# Reading a nanobody interface on an ArsC family protein

The target is an ArsC family protein from Pseudomonadota, or possibly one domain of it. The site combines a helical stretch, neighboring strands and the loops around them.

Target sequence: MKGAFLLCFTASKHKEIAALITVYGIKNCDTIKKARNWLSDNDIEYRFHDFRADGLDAATIELWIAQAGWETVLNRRGTTWRKLDPSIQEATTSDNVAALLAEHPAMIKRPVLDNDGVITIGFKAEQYQTIFN

Starting nanobody (VHH): EVQLVESGGGLVQPGGSLTLSCAASGFTISTFNMAWYRQAPGKKRELVAGIESGGSARYMDSVKGRFTISRDNAKNSVYLQMNSLRAEDTAVYYCAAFLIDVDTGTILARYWGQGTLVTVSS

In silico complex, binder last:
Amino acid sequence: MKGAFLLCFTASKHKEIAALITVYGIKNCDTIKKARNWLSDNDIEYRFHDFRADGLDAATIELWIAQAGWETVLNRRGTTWRKLDPSIQEATTSDNVAALLAEHPAMIKRPVLDNDGVITIGFKAEQYQTIFN
Amino acid sequence: EVQLVESGGGLVQPGGSLTLSCAASGFTISTFNMAWYRQAPGKKRELVAGIESGGSARYMDSVKGRFTISRDNAKNSVYLQMNSLRAEDTAVYYCAAFLIDVDTGTILARYWGQGTLVTVSS
């Protein structure tokens, strides 16, 4: 056990592990296509996670909210949010939003970039350049 | 110099309690989303609890009802009260700070502490 424990301490610096990069979103969204093209054009290996095909649970969304804040993650400008029953809109709080977003992933601002646990909401080429440069 | 310094870790029996503290220096936490993460040997660092700049707290299911995160902006500090501790809570606990531009989602700053060890063992 002690030898494995020592290896785990070196892993706590974790610069030596391969970065796991995941792009979350909806496959046919224009902004997702732009983000994926930028990553490919810059030779960055990544996984794509489609909200619909691959599923999305509230626990994953909670990770995003912990960094970016629930109001940053929630897309109130889209038609899915605007079409919700007004009582649901009014009842939405930090306590229930992750479950709501899991049920309605189209209300998540996208893409969500997970760069080895660091979350970025949205896509701008200059921002991605800063992240990966 | 920006620092997050965790304290309060140690050895505790199952069912016991600990309070972790995270003192920030070199920046003011008031506009930051703060979080506690933990990493057990051979495992990925995982979120434990988060507290937004506005005060909204959230917890992973494994700690819900047992752990409480709080912030004291006047003391520039964040706390994790850990009750009903279990062996699986054994890990190095890290404080983290995130500054996000809420309008654009742009990462403006992120900071990590060096960690404090919590061992739950009979």
């Amino acid at each position: 056990m002690k030898g494995a424990f020592l290896l785990c301490f070196t892993a706590s610096k974790h610069k030596e592990i391969a970065a796991l990069i995941t792009v979350y979103g909806i496959k046919n969204c224009d902004t997702i296509k732009k983000a994926r093209n930028w990553l490919s054009d810059n030779d960055i290996e990544y996984r794509f996670h489609d909200f619909r095909a691959d599923g999305l649970d509230a626990a994953t969304i909670e990770l995003w909210i912990a960094q970016a804040g629930w109001e940053t993650v929630l897309n109130r400008r889209g038609t899915t949010w605007r079409k919700l029953d007004p009582s649901i809109q009014e009842a939405t709080t930090s306590d229930n939003v992750a479950a709501l977003l899991a049920e309605h992933p189209a209300m998540i601002k996208r893409p969500v970039l997970d760069n080895d646990g660091v979350i970025t909401i949205g896509f701008k080429a200059e921002q991605y350049q800063t992240i990966f440069n | 110099e920006v620092q997050l310094v965790e304290s309060g870790g140690g050895l505790v029996q199952p069912g016991g309690s600990l309070t972790l503290s995270c003192a920030a220096s070199g920046f003011t936490i008031s506009t930051f989303n703060m979080a506690w993460y933990r990493q057990a040997p051979g495992k990925k660092r995982e979120l434990v609890a988060g507290i937004e700049s506005g005060g909204s707290a959230r917890y992973m299911d494994s700690v819900k009802g047992r752990f409480t995160i709080s912030r004291d902006n006047a003391k520039n500090s964040v706390y994790l009260q850990m009750n009903s501790l279990r062996a699986e809570d054994t890990a190095v606990y890290y404080c983290a700070a995130f500054l996000i531009d809420v309008d654009t989602g742009t990462i403006l700053a992120r900071y990590w502490g060096q960690g404090t060890l919590v061992t739950v063992s009979s």

Every statement about binding is a prediction drawn from a modeled interface, so structures and outcomes alike are computed, not measured.

Numbering runs sequentially along each chain, without an antibody scheme. Target residues are always labelled as such, and all others belong to the nanobody. The site centers on target E62 to T72 and target D116 to I121. Each round ranks a variant against the reference, the best design so far.

## The CDR2 and CDR3 faces

Round 1. G54 in CDR2 has no steady partner, while F98 in CDR3 rests against target Q67. What do G54→D and F98→R do together?

Result: The calculation strongly disfavors the pair, and the start remains the reference. No reliable pose emerges. A charge may be costly where the phenyl ring lay, but the two mutations cannot be judged separately.

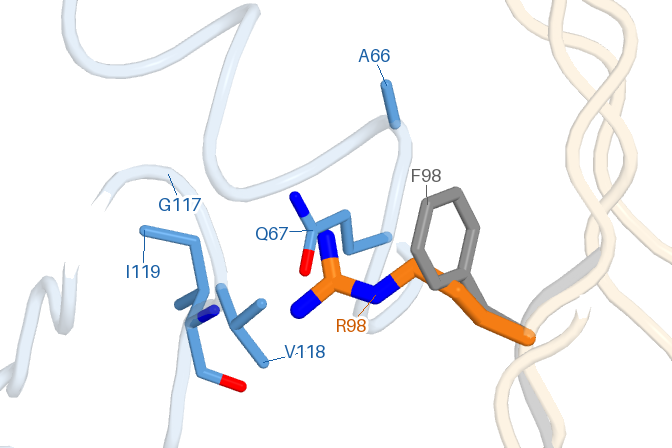
F98→R is overlaid on the reference pose near target Q67 and V118, with the old side chain gray, the new one orange and target residues blue. These views use one predicted model apiece and draw its polar contacts as dashes; the text goes by what most predictions agree on, which may be fewer bonds.

Round 2. R58 in CDR2 forms a salt bridge with target E62, lies against target I65 and A66, and hydrogen-bonds to the backbone of target S94. How does R58→H fare?

Result: Predicted affinity is much higher, and this variant becomes the reference. H58 hydrogen-bonds to target E62 and nestles against target E62, I65, A66 and S94. The pose shifts: L47 leaves target L63, while N33, Y37 and R45 gain hydrogen bonds to the backbones of target A68, G117 and D116, respectively. The compact polar ring probably lets the whole nanobody seat better.

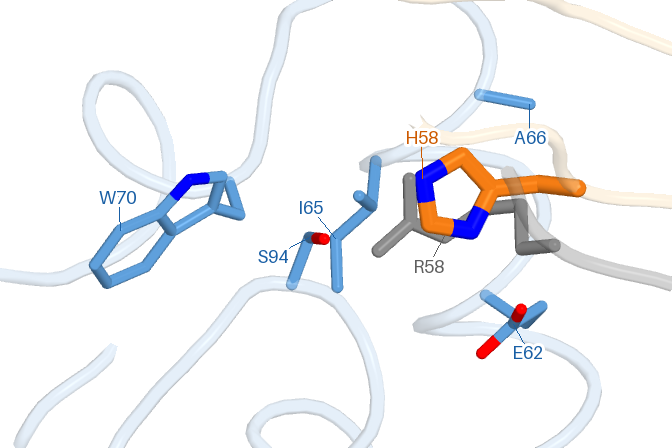
R58→H is shown with target E62, I65, A66 and S94.

Round 3. G50 in CDR2 only grazes target A66, and H58 holds its hydrogen bond to target E62. What follows from G50→M with H58→I?

Result: Predicted affinity falls sharply, and the model cannot place the variant with confidence. Methionine may crowd the helix, and isoleucine has no side-chain group for hydrogen bonding. Either could be responsible.

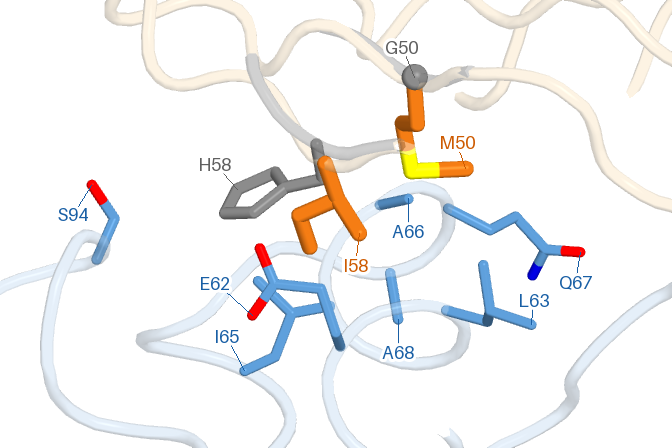
G50→M and H58→I are overlaid on the reference pose near target E62, A66 and Q67.

## Along CDR3 and the edges of CDR2

Round 4. F98 contacts target Q67, while G105 in CDR3 brushes target T72, I121 and Q127. How do F98→K and G105→L compare with the reference?

Result: They are heavily disfavored by the calculation, with no dependable pose. A positive charge at 98 is again suspect, though leucine could also overfill the space at 105.

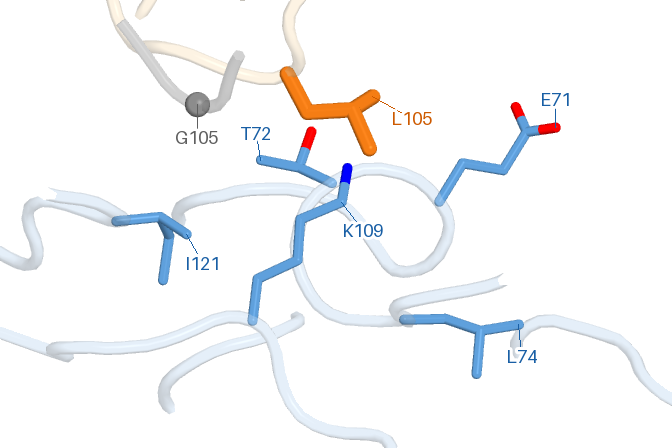
G105→L is overlaid on the reference pose near target T72, K109 and I121.

Round 5. S56 in CDR2 hydrogen-bonds to target S94, and T106 in CDR3 lightly touches target I121, K124 and Q127. What is the effect of S56→G and T106→L?

Result: The calculation favors the pair, and both enter the reference. G56 keeps only faint contact with target S94, while L106 lies against target K124 and Q127. Leucine's contact with these long side chains may outweigh the lost hydrogen bond, although glycine could also ease the CDR2 turn.

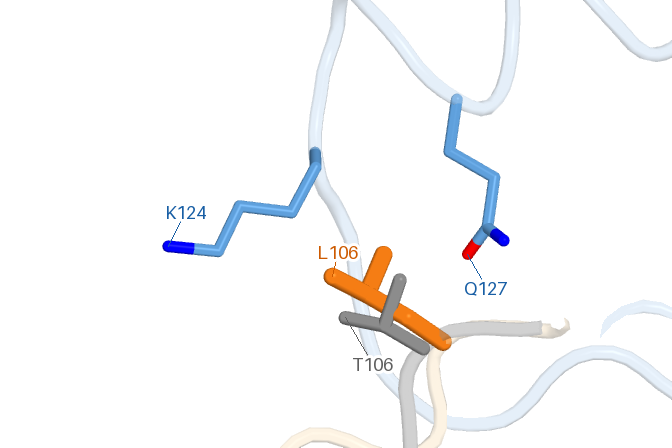
T106→L is shown beside target K124 and Q127.

Round 6. I51 in CDR2 makes only glancing contact with target A66. What does I51→L do?

Result: Predicted affinity is essentially unchanged, so I51 stays. Leucine is just as peripheral, though F98 picks up contact with target V118. Exchanging similar hydrophobic residues probably matters little at a position so marginal to the interface.

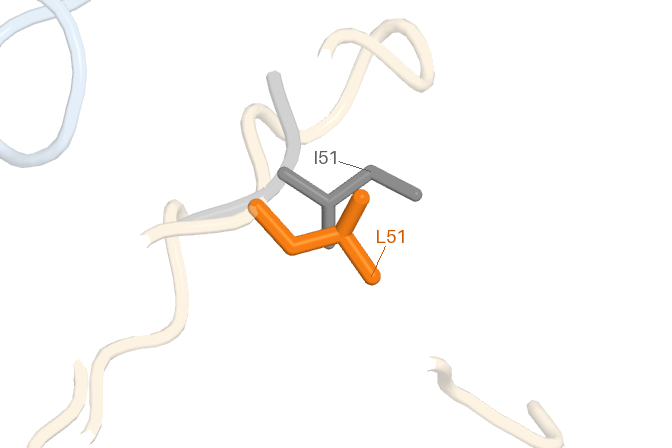
I51→L is shown, with no target residue near enough to draw.

Round 7. F98 sits against target Q67, and L106 against target K124 and Q127. Where do F98→L and L106→S rank?

Result: The calculation rates them about level with the reference, which is kept. L98 skims target Q67 and A68, and S106 hydrogen-bonds to target K124. Y37 trades target G117 for packing against target Q67 and V118, while R110 gains a hydrogen bond to the backbone of target I119. Gains and losses appear to cancel.

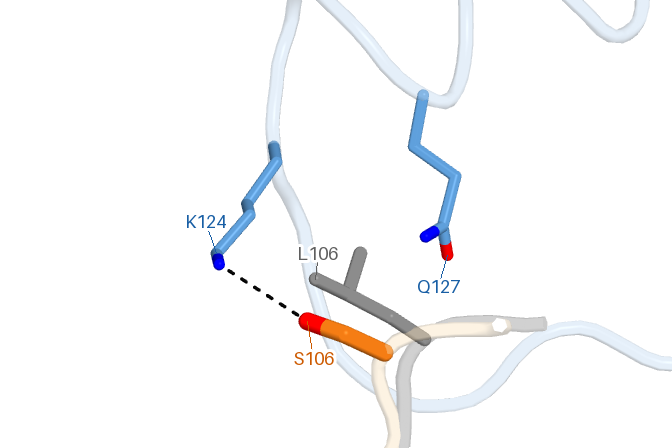
L106→S is shown beside target K124 and Q127.

Round 8. In CDR3, D103 just reaches target K109, and R110 just reaches target V118. What happens when D103→K and R110→E reverse both charges?

Result: Predicted affinity is higher, and both mutations join the reference. Each new side chain touches the same partner just as lightly, and Y37 loses its hydrogen bond to target Q67. The contacts do not explain the gain.

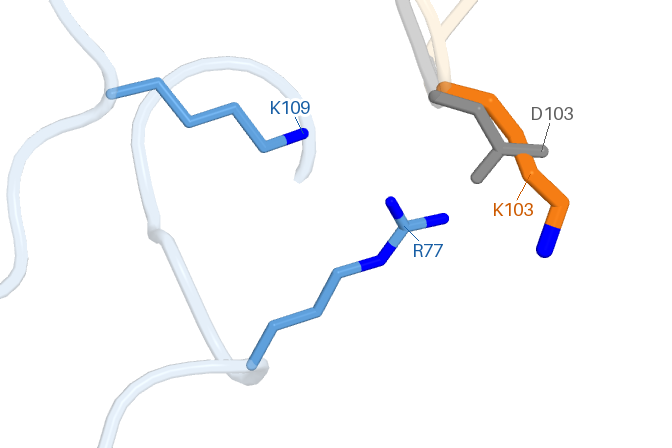
D103→K is shown with target R77 and K109.

## Around the target's helical stretch

Round 9. G50 lies at the edge of contact with target A66, and L106 now leans on target Q127. How do G50→P and L106→G fare?

Result: Predicted affinity is far lower, and no trustworthy pose is found. Proline may distort the backbone at the start of CDR2, while glycine removes the side chain at 106.

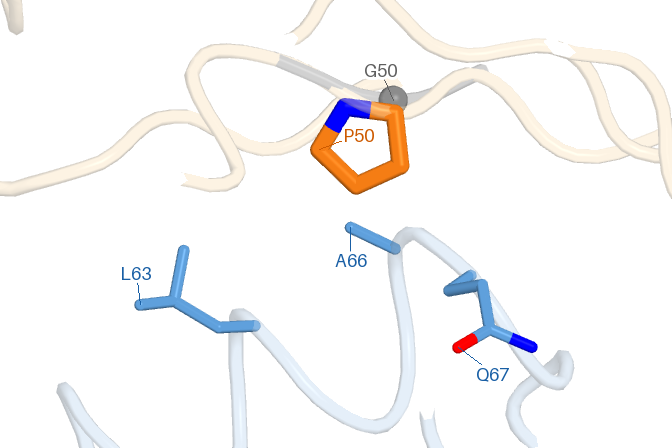
G50→P is overlaid on the reference pose near target L63, A66 and Q67.

Round 10. E52 in CDR2 fits against target G69 and W70 and hydrogen-bonds to the latter's backbone, while E110 grazes target V118. What comes of E52→H with E110→F?

Result: The pair is strongly disfavored by the calculation, and its placement is uncertain. E52 has more contact to lose, making its replacement the likelier cause, but this round does not isolate it.

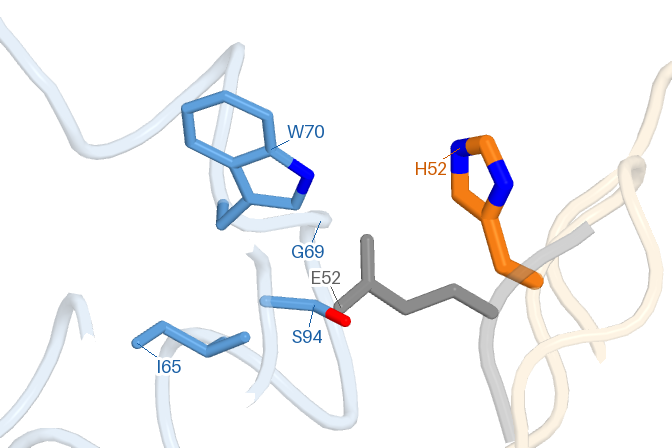
E52→H is shown with target I65, G69, W70 and S94.

Round 11. F98 spans target Q67 and V118. What does F98→G do on its own?

Result: A large drop in predicted affinity follows. G98 makes no steady contact, and I100 loses its hold on target T72. Removing the side chain probably leaves a gap between the target's helix and strand.

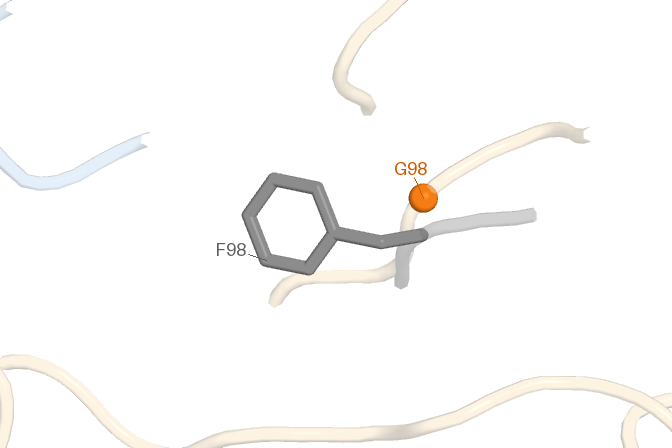
F98→G is shown with the earlier nanobody laid onto the variant's pose and no target residue near enough to draw.

Round 12. N33 in CDR1 hydrogen-bonds to the backbone of target Q67 and A68, and H58 to target E62. How does the calculation treat N33→F with H58→F?

Result: It disfavors them by a wide margin and gives no reliable pose. A phenyl ring cannot supply those hydrogen bonds at either position, which plausibly explains the loss.

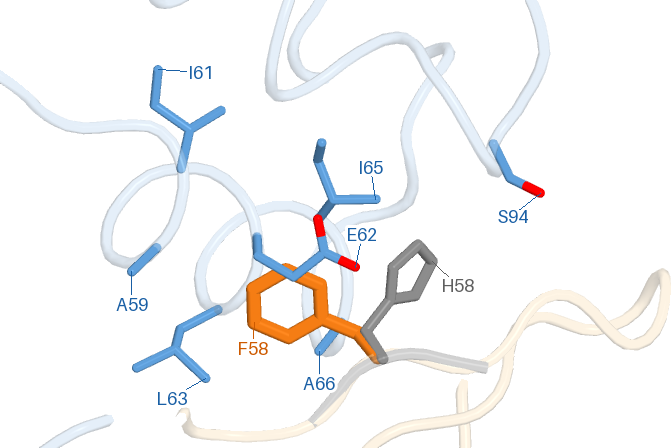
H58→F is overlaid on the reference pose near target E62, I65, A66 and S94.

## The helix and its neighboring strand

Round 13. F98 contacts target Q67 and V118, and its CDR3 neighbor I100 contacts target A68 and T72. What is the effect of F98→S with I100→Y?

Result: Predicted affinity holds about steady, and the reference stands. S98 hardly reaches target Q67, but Y100 covers target Q67, A68 and T72 and hydrogen-bonds to the backbone of target I119. Among other adjustments, Y37 switches its hydrogen bond from target G117 to target Q67. Given round 11, the new ring at 100 may stand in for the one removed at 98.

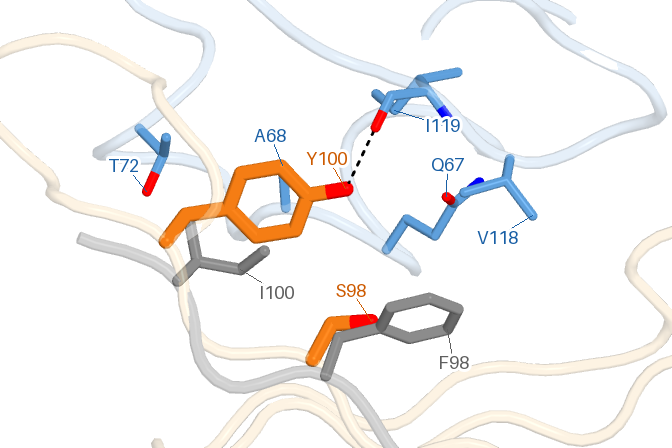
F98→S and I100→Y are shown with target Q67, A68, T72 and I119.

Round 14. I51 brushes target A66, while H58 sits among target E62, I65, A66 and S94. Where do I51→V and H58→F rank?

Result: They fall far below the reference in predicted affinity, without a convincing pose. Since position 51 tolerates leucine, suspicion rests mainly on F58, which cannot hydrogen-bond to target E62. Valine at 51 is not tested alone, however.

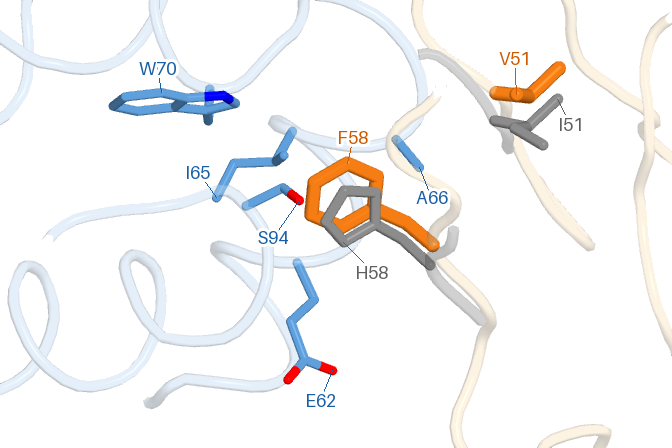
I51→V and H58→F are shown with target E62, I65, A66 and S94.

Round 15. I100 rests on target A68 and T72, and E110 lightly touches target V118. What do I100→W and E110→L do?

Result: The calculation has no clear preference, so neither is carried forward. W100 spreads across target Q67, A68, T72, I119 and I121 and hydrogen-bonds to the backbone of target Q67, while L110 remains marginal. Y37 gains contact with target Q67 and V118, but L106 leaves target Q127. There seems to be room for a large ring at 100, though the added contact brings no net predicted gain.

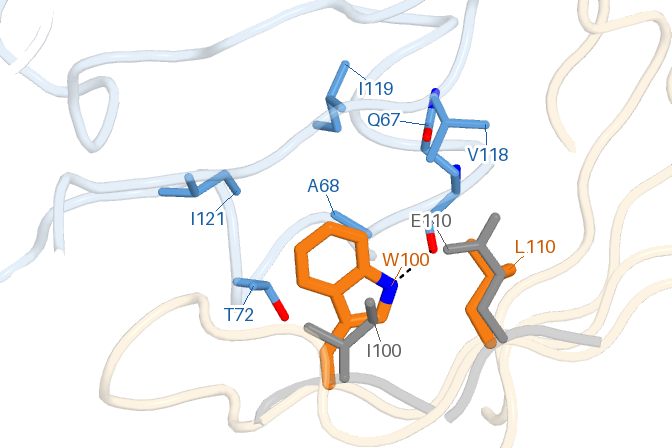
I100→W and E110→L are shown with target Q67, T72, V118 and I121.

Round 16. E52 lies against target G69 and W70, hydrogen-bonded to the tryptophan's backbone. How does E52→Y fare alone?

Result: Predicted affinity is much lower. Y52 touches target I65, G69 and W70, but its hydrogen bond goes to the backbone of target I65. The pose shifts, and I100 loses target A68. The bulky ring probably pushes the nanobody out of its preferred seating.

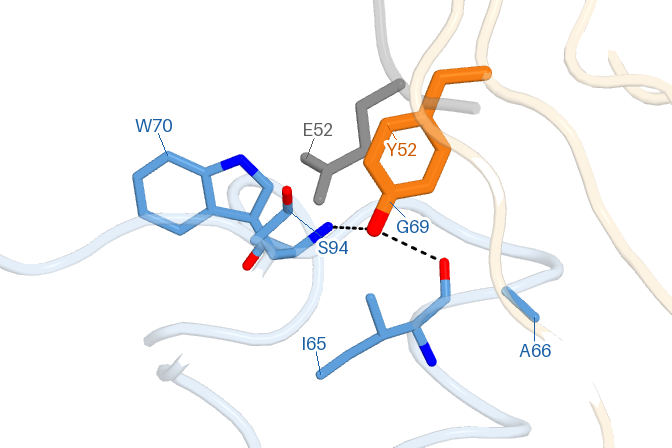
E52→Y is shown with target I65, G69 and W70.

Round 17. G50 has only slight contact with target A66. What happens with G50→L alone?

Result: The mutation is strongly disfavored by the calculation. L50 presses against target A66 and Q67, and the pose moves. K64 gains a salt bridge with target E62, but N33 loses its hydrogen bond to target Q67, L47 leaves target A66, and E52 leaves target G69. Glycine likely lets the helix come close, which also fits the methionine and proline variants.

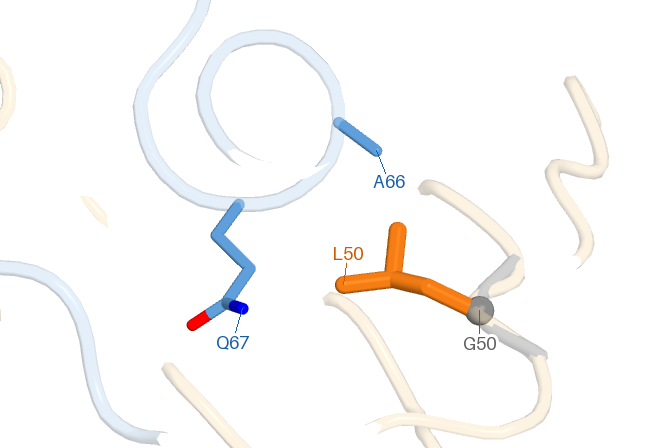
G50→L is shown near target A66 and Q67, with the earlier nanobody laid onto the variant's pose.

## The whole interface

The best design is the reference from round 8, carrying S56→G, R58→H, D103→K, T106→L and R110→E. Its predicted affinity is far higher than the start's, and its interface is modeled with confidence.

Final sequence: EVQLVESGGGLVQPGGSLTLSCAASGFTISTFNMAWYRQAPGKKRELVAGIESGGGAHYMDSVKGRFTISRDNAKNSVYLQMNSLRAEDTAVYYCAAFLIDVKTGLILAEYWGQGTLVTVSS

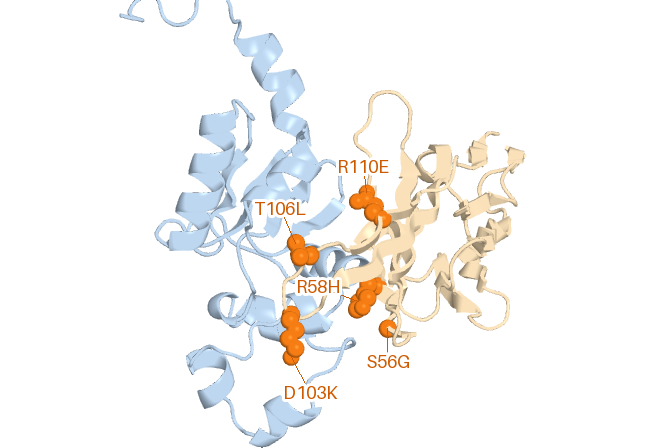
The whole complex shows the target in pale blue and the nanobody in pale orange, with side chains that differ from the start as orange spheres.

The predictions favor a close fit along the target's helical stretch. That means a compact, hydrogen-bonding histidine at 58 facing target E62, glycine at 50 beside target A66, and polar N33 and E52 bonding to the backbone of target Q67, A68 and W70.

In CDR3, they favor hydrophobic bulk over target Q67, A68 and T72, supplied by F98 and I100. In paired mutations, leucine at 98 or tryptophan at 100 is tolerated, as is serine at 98 alongside tyrosine at 100. V102 and L106 extend the contact to target E71, K109 and Q127, while framework residues Y37, R45 and W112 meet target D116 to V118. Positions 106 and 110 accept more than one kind of side chain.

The calculations argue against adding bulk at 50, putting a ring at 52, or emptying 98 without compensation. From paired mutations only, they also caution against a positive charge at 98 and a purely nonpolar side chain at 58.